Shaping a nanobody against a D-alanyl carrier protein

The surface that this nanobody covers on its target, a D-alanyl carrier protein from Actinomycetes, is a largely hydrophobic patch of short helices and loops, with acidic residues along its edge. All structures and binding effects described here are model predictions and should not be taken as experimental results.

The target sequence is: MDVRAELTEFLSGATGDRIGPDEDYFARGLVNSLFALELVTFVERRFGLAVEVEDLDLDHFRTINRLTDFVHMKTAA

The starting nanobody is: QVQLVESGGGLVQAGGSLRLSCAASGATFSLKIMTWFRQAPGKEREFVAAVSTSSGRATYLPSVKGRFTISRDNAKNTVYLQMSSLKPEDTAVYYCGGLAHPSLLIPETVDYWGQGTQVTVSS

In silico complex, binder last:
Amino acid sequence: MDVRAELTEFLSGATGDRIGPDEDYFARGLVNSLFALELVTFVERRFGLAVEVEDLDLDHFRTINRLTDFVHMKTAA
Amino acid sequence: QVQLVESGGGLVQAGGSLRLSCAASGATFSLKIMTWFRQAPGKEREFVAAVSTSSGRATYLPSVKGRFTISRDNAKNTVYLQMSSLKPEDTAVYYCGGLAHPSLLIPETVDYWGQGTQVTVSS
Repeated sequence: MDVRAELTEFLSGATGDRIGPDEDYFARGLVNSLFALELVTFVERRFGLAVEVEDLDLDHFRTINRLTDFVHMKTAA
Repeated sequence: QVQLVESGGGLVQAGGSLRLSCAASGATFSLKIMTWFRQAPGKEREFVAAVSTSSGRATYLPSVKGRFTISRDNAKNTVYLQMSSLKPEDTAVYYCGGLAHPSLLIPETVDYWGQGTQVTVSS
């Protein structure tokens, strides 16, 4: 499974724009509260992981690379 | 609907302690995360602490970790923020928040807000 490719595809579809791997899509105003919930839900369901309250840190979700690292960390257990 | 009411704010000297309370009423079973944010003059509202209403797990802003403790009294639908080793930079209006769904801990995802309680830390 290519986590980074899956996240890239989801974010491009959800935002309607190509997102660079280190681009902070929250800082550019590309997302809102509905998008935040959809992103967390996608990550849980697509990668079969439980997102705990301590995982809901925006810094994990700011960029494709950070979110890829987060998914690898949670699934390595 | 959920109503949140904060209390416990005040003026305290640096190094001191305060305990904030947030009483929740209404359809409180719908809350999945209870949280504290704060807003200093001229700054954006920032995340401080959150607790899951199901697991009781908590998370904190790094600069307050070890000094602040969020806790929940299940029987009273009340969330507390125990604040110790207070610093002047902790001066802010503190807001209780509730999330109806687990989501990122940012102001935009908070479904219910209290009116806020002022905390002032003098040097």

Residues are numbered sequentially along each chain, without an antibody numbering scheme. At the start, the binder's CDR3 lies across the hydrophobic patch, while CDR1 and CDR2 gather around target V53. Every mutation is in the binder, and each mutant is made from and compared with the best design so far, called the working design.

We begin with I106R in CDR3, where the isoleucine rests against target L58. This mutant is expected to bind far more weakly than the working design, and it is dropped. No reliable complex emerges, perhaps because a charged group is a poor partner for leucine.

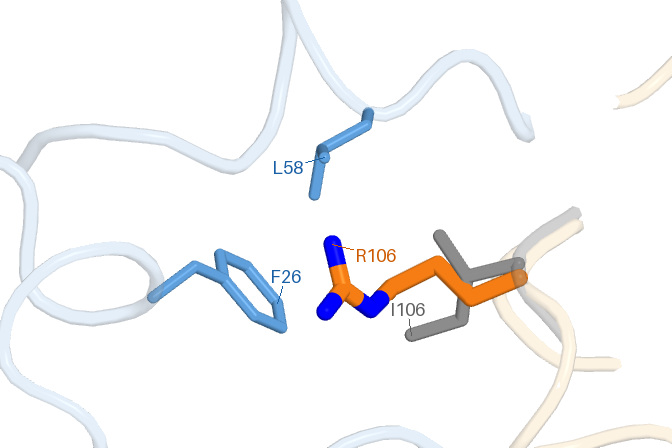
I106R near target F26 and L58, with the old side chain gray, the new one orange and target residues blue. Dashes in these pictures mark polar contacts in a single prediction; the text counts only contacts that most of the models share.

P102R replaces a CDR3 proline that only grazes target L37, V40 and L56. It strengthens the predicted association and enters the working design. The arginine forms a salt bridge with target E44 and a hydrogen bond to the backbone of target V51, while binder S103 settles against target L37. The likely benefit is a long, positive side chain reaching polar partners that proline cannot.

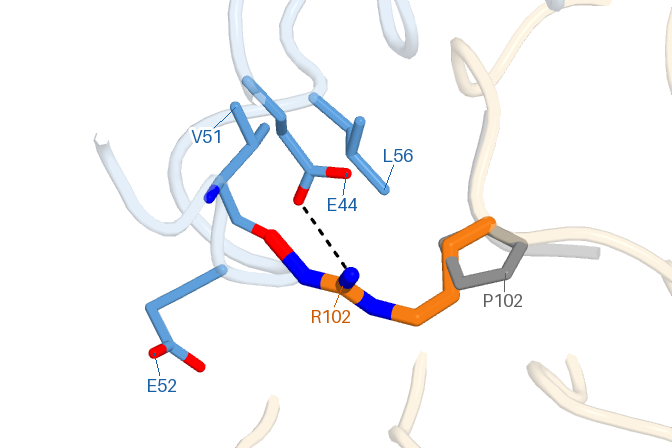
P102R with target E44, V51, E52 and L56.

S103K changes the serine that now lies against target L37. The predicted change in binding is a large decrease, so serine stays. Lysine hydrogen-bonds to target S33 and touches A36 and L37, but binder L104 loses target V40. Accommodating the long chain may unseat its neighbor, at a cost the new contacts do not repay.

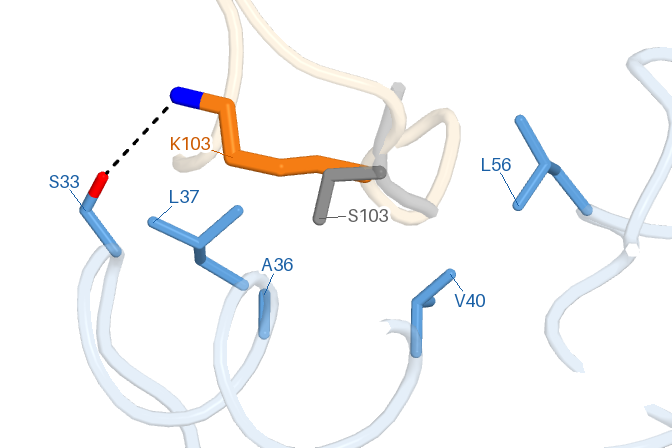
S103K with target S33, A36, L37, V40 and L56.

L104I alters the leucine seated among target F26, A36, V40, L56 and F61. The mutant is predicted to bind better, and it becomes the working design. Isoleucine keeps the same partners except that it trades L56 for L58. Since the two side chains are isomers, the gain plausibly comes from shape, with the earlier branch fitting this pocket more closely.

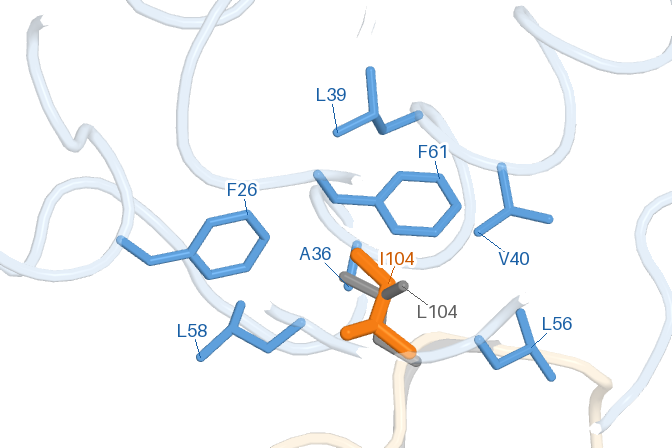
L104I among target F26, A36, V40, L56, L58 and F61.

I33W+R102F changes both the CDR1 isoleucine touching target V53 and the arginine linked to target E44 and V51. Predicted affinity is greatly diminished, and neither mutation is kept. The model cannot place this binder with confidence. Phenylalanine cannot make the arginine's polar bonds and tryptophan may crowd V53, but the two effects cannot be separated.

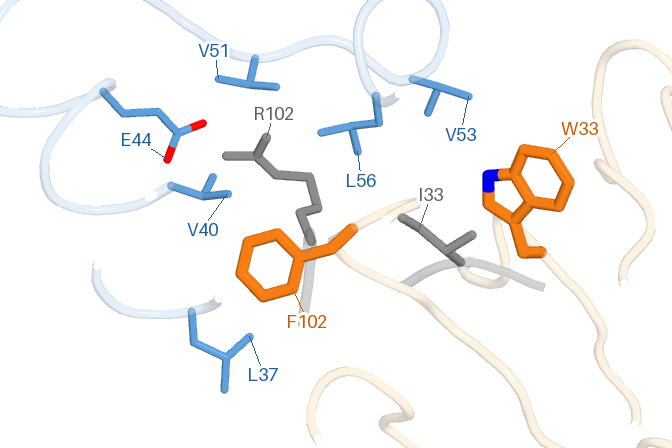
I33W+R102F with target L37, V40, E44, V51, V53 and L56.

R102L+I104F replaces that same arginine, along with the isoleucine in the pocket around target F26 and F61. Much weaker binding is expected, and the pair is set aside. L102 touches target V51 and L56 without the salt bridge, and F104 retains the isoleucine's partners. Elsewhere, binder L105 loses its backbone hydrogen bond to target L56, and binder I106 loses target F26. Either mutation, or both, may have shifted the loop.

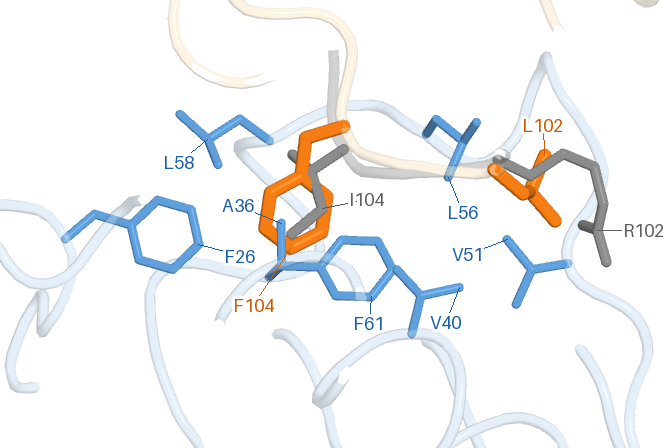
R102L+I104F with target F26, A36, V40, V51, L56, L58 and F61.

L105S changes a leucine that both leans on target L56 and shares a backbone-to-backbone hydrogen bond with it. The modelled association weakens sharply, so leucine remains. No dependable binding arrangement is found. Serine has the same backbone groups, which suggests that the leucine side chain itself helps hold the loop in place.

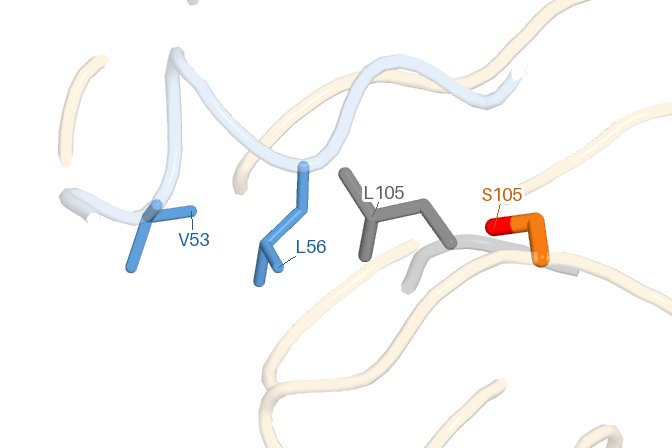
L105S beside target V53 and L56.

A58G removes a CDR2 methyl group at a position with only glancing contact to target V53. Predicted binding is essentially unchanged, and the working design keeps alanine. Glycine brushes V53 just as lightly, so the methyl group seems to contribute little.

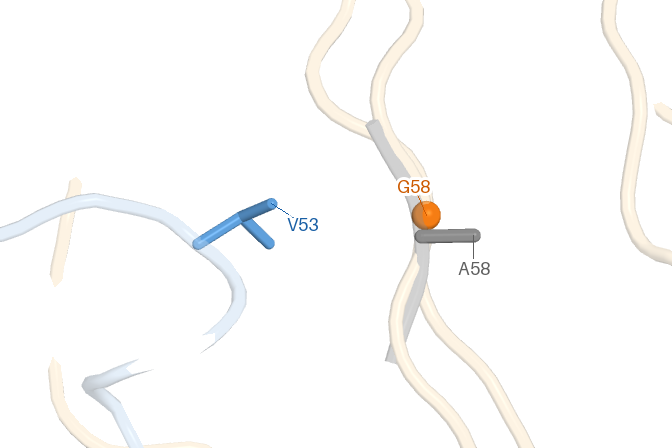
A58G beside target V53.

A50T enlarges another alanine that only skims target V53. This mutant is predicted to bind much worse and is discarded. Threonine is scarcely more engaged with V53, while binder T59 loses its contact there and binder R57 gains a salt bridge to target E52. The added bulk may displace CDR2, although these modest changes do not fully explain so large a loss.

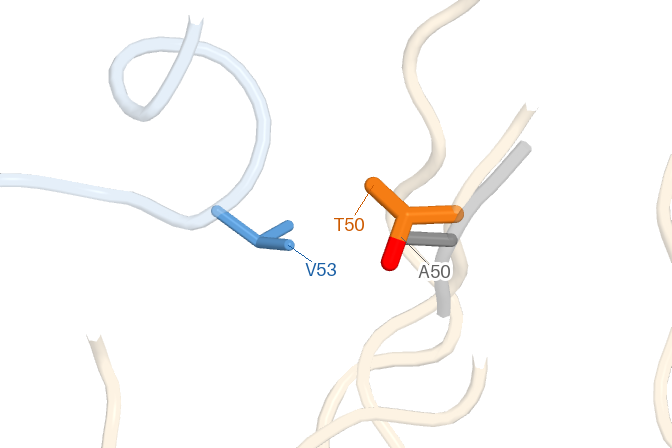
A50T beside target V53.

R57H replaces the CDR2 arginine that forms a salt bridge with target E54. Computed affinity is about retained, and the working design stays as it is. Histidine lies against E54 and hydrogen-bonds to it, and binder E108 picks up contact with target V31. A hydrogen bond can apparently stand in for the charge pair here.

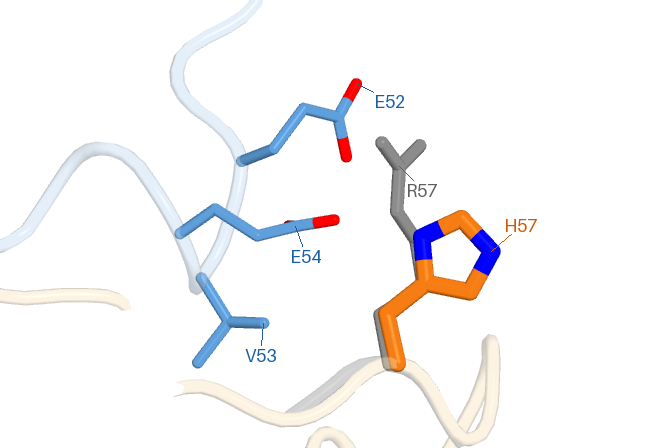
R57H with target E52, V53 and E54.

S103T+E108F changes two lightly engaged CDR3 residues: the serine now only brushes target A36, L37, V40 and L56, and the glutamate grazes target S33. The mutant is expected to bind more strongly, and both mutations are carried forward. T103 rests on target L37 and hydrogen-bonds to its backbone, while F108 spreads over target F26, V31, N32 and S33. Both plausibly turn loose contact into a close fit, but neither can be credited alone.

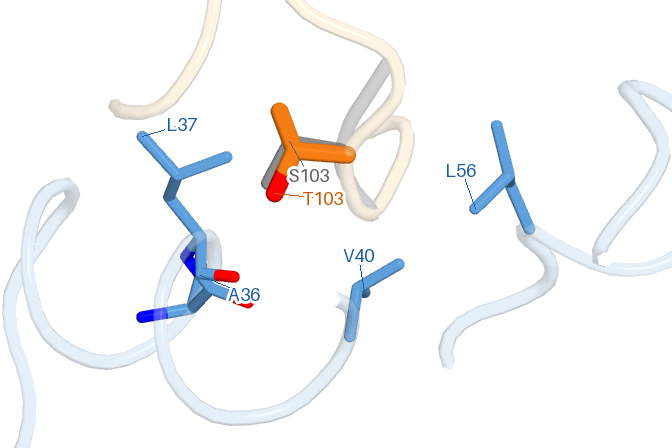
S103T with target A36, L37, V40 and L56.

S52W changes a CDR2 serine lying against target V53. It greatly weakens the predicted association and is not adopted. The complex can no longer be modelled convincingly, probably because tryptophan needs far more room than this close contact offers.

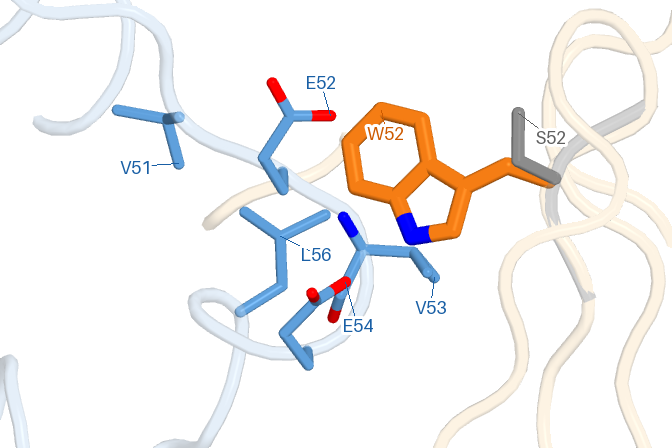
S52W, laid onto the earlier design's pose, with target V51, E52, V53, E54 and L56.

L105R returns to the leucine that touches and hydrogen-bonds to target L56. Expected binding drops steeply, and leucine is again kept. The binder has no well-defined position on the target. With both a small polar and a long charged replacement faring badly, the site appears to need a hydrophobic side chain.

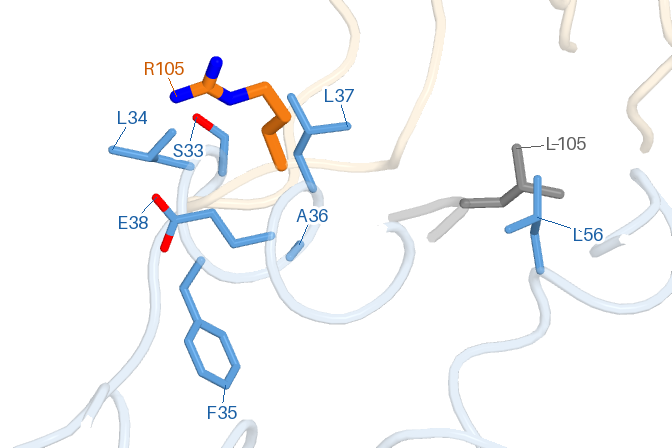
L105R, laid onto the earlier design's pose, near target S33, L34, F35, A36, L37, E38 and L56.

F108Y adds a hydroxyl to the ring covering target F26, V31, N32 and S33. The mutant is predicted to bind about equally well, and phenylalanine stays. Tyrosine holds N32 and S33 but gives up F26 and V31, suggesting that the ring's exact placement is flexible.

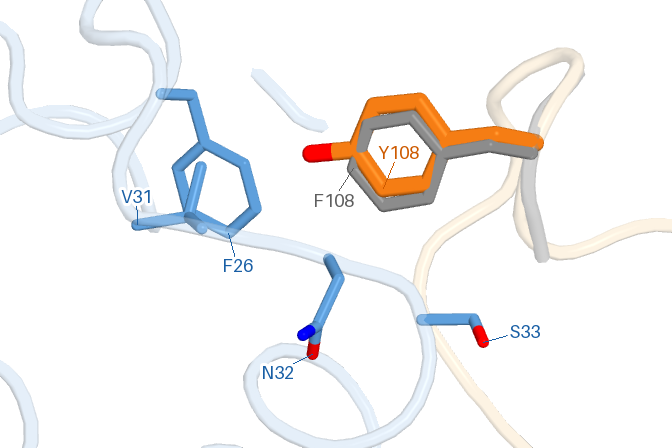
F108Y with target F26, V31, N32 and S33.

A50V+T109S alters the alanine skimming target V53 and a CDR3 threonine resting on target S33. Predicted affinity falls a long way, and both mutations are dropped. No trustworthy complex results. Valine is branched like the threonine tried at position 50, so crowding is plausible, but the loss of the methyl group at 109 could also matter.

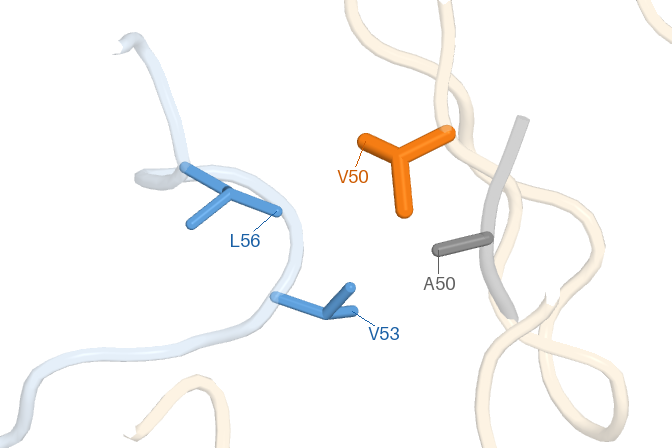
A50V beside target V53 and L56.

R57Y+T59Y replaces the arginine paired with target E54 and the threonine touching target V53 and E54. Binding is expected to be far weaker, and the working design is unchanged. The model finds no convincing placement. Histidine was tolerated at 57, so losing the salt bridge is unlikely to be the whole explanation; one or both tyrosines may be too bulky.

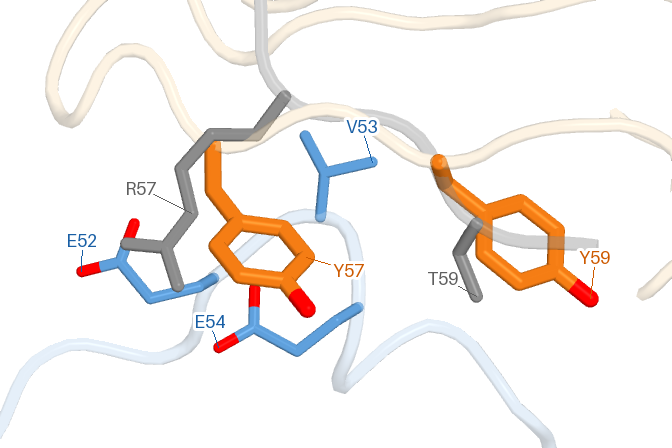
R57Y+T59Y with target E52, V53 and E54.

R102A trims away the side chain that bonds to target E44 and V51. The predicted association is much weaker, so arginine is retained. The binder's placement becomes uncertain. Because this mutation stands alone, it supports the inference that the arginine's polar bonds anchor CDR3, consistent with proline, phenylalanine and leucine all appearing in poorer designs.

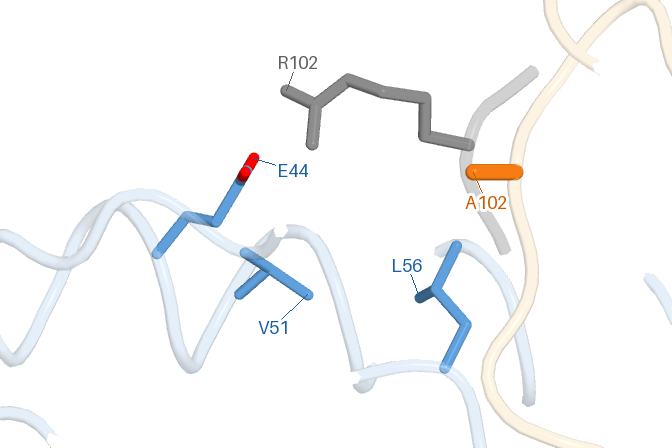
R102A, laid onto the earlier design's pose, with target E44, V51 and L56.

The best design overall is P102R+S103T+L104I+E108F. It is predicted to bind far better than the starting nanobody, and its interface is modelled with confidence.

Its sequence is: QVQLVESGGGLVQAGGSLRLSCAASGATFSLKIMTWFRQAPGKEREFVAAVSTSSGRATYLPSVKGRFTISRDNAKNTVYLQMSSLKPEDTAVYYCGGLAHRTILIPFTVDYWGQGTQVTVSS

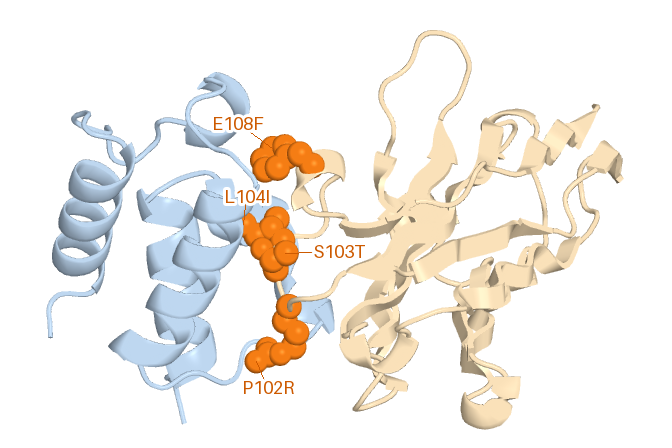
The final complex, with the target pale blue, the binder pale orange and the side chains that differ from the start as orange spheres.

For this target, the predictions favor a CDR3 with a hydrophobic center and a charged anchor. Binder position 102 wants arginine to reach target E44 and V51, and 104 prefers isoleucine to leucine in the pocket lined by target F26, A36, V40, L58 and F61. Leucine at 105 and isoleucine at 106 cover target L56 and L58. Threonine at 103 against target L37 and an aromatic ring at 108 near target N32 and S33 are favored together, with phenylalanine and tyrosine about equal.

Around target V53, the predictions favor keeping binder positions 50 and 52 small and, less certainly, leaving I33 and T59 alone, while arginine or histidine at 57 can serve target E54. They argue against long charged side chains at 103, 105 or 106, serine at 105, removal of the arginine at 102, and added bulk around V53.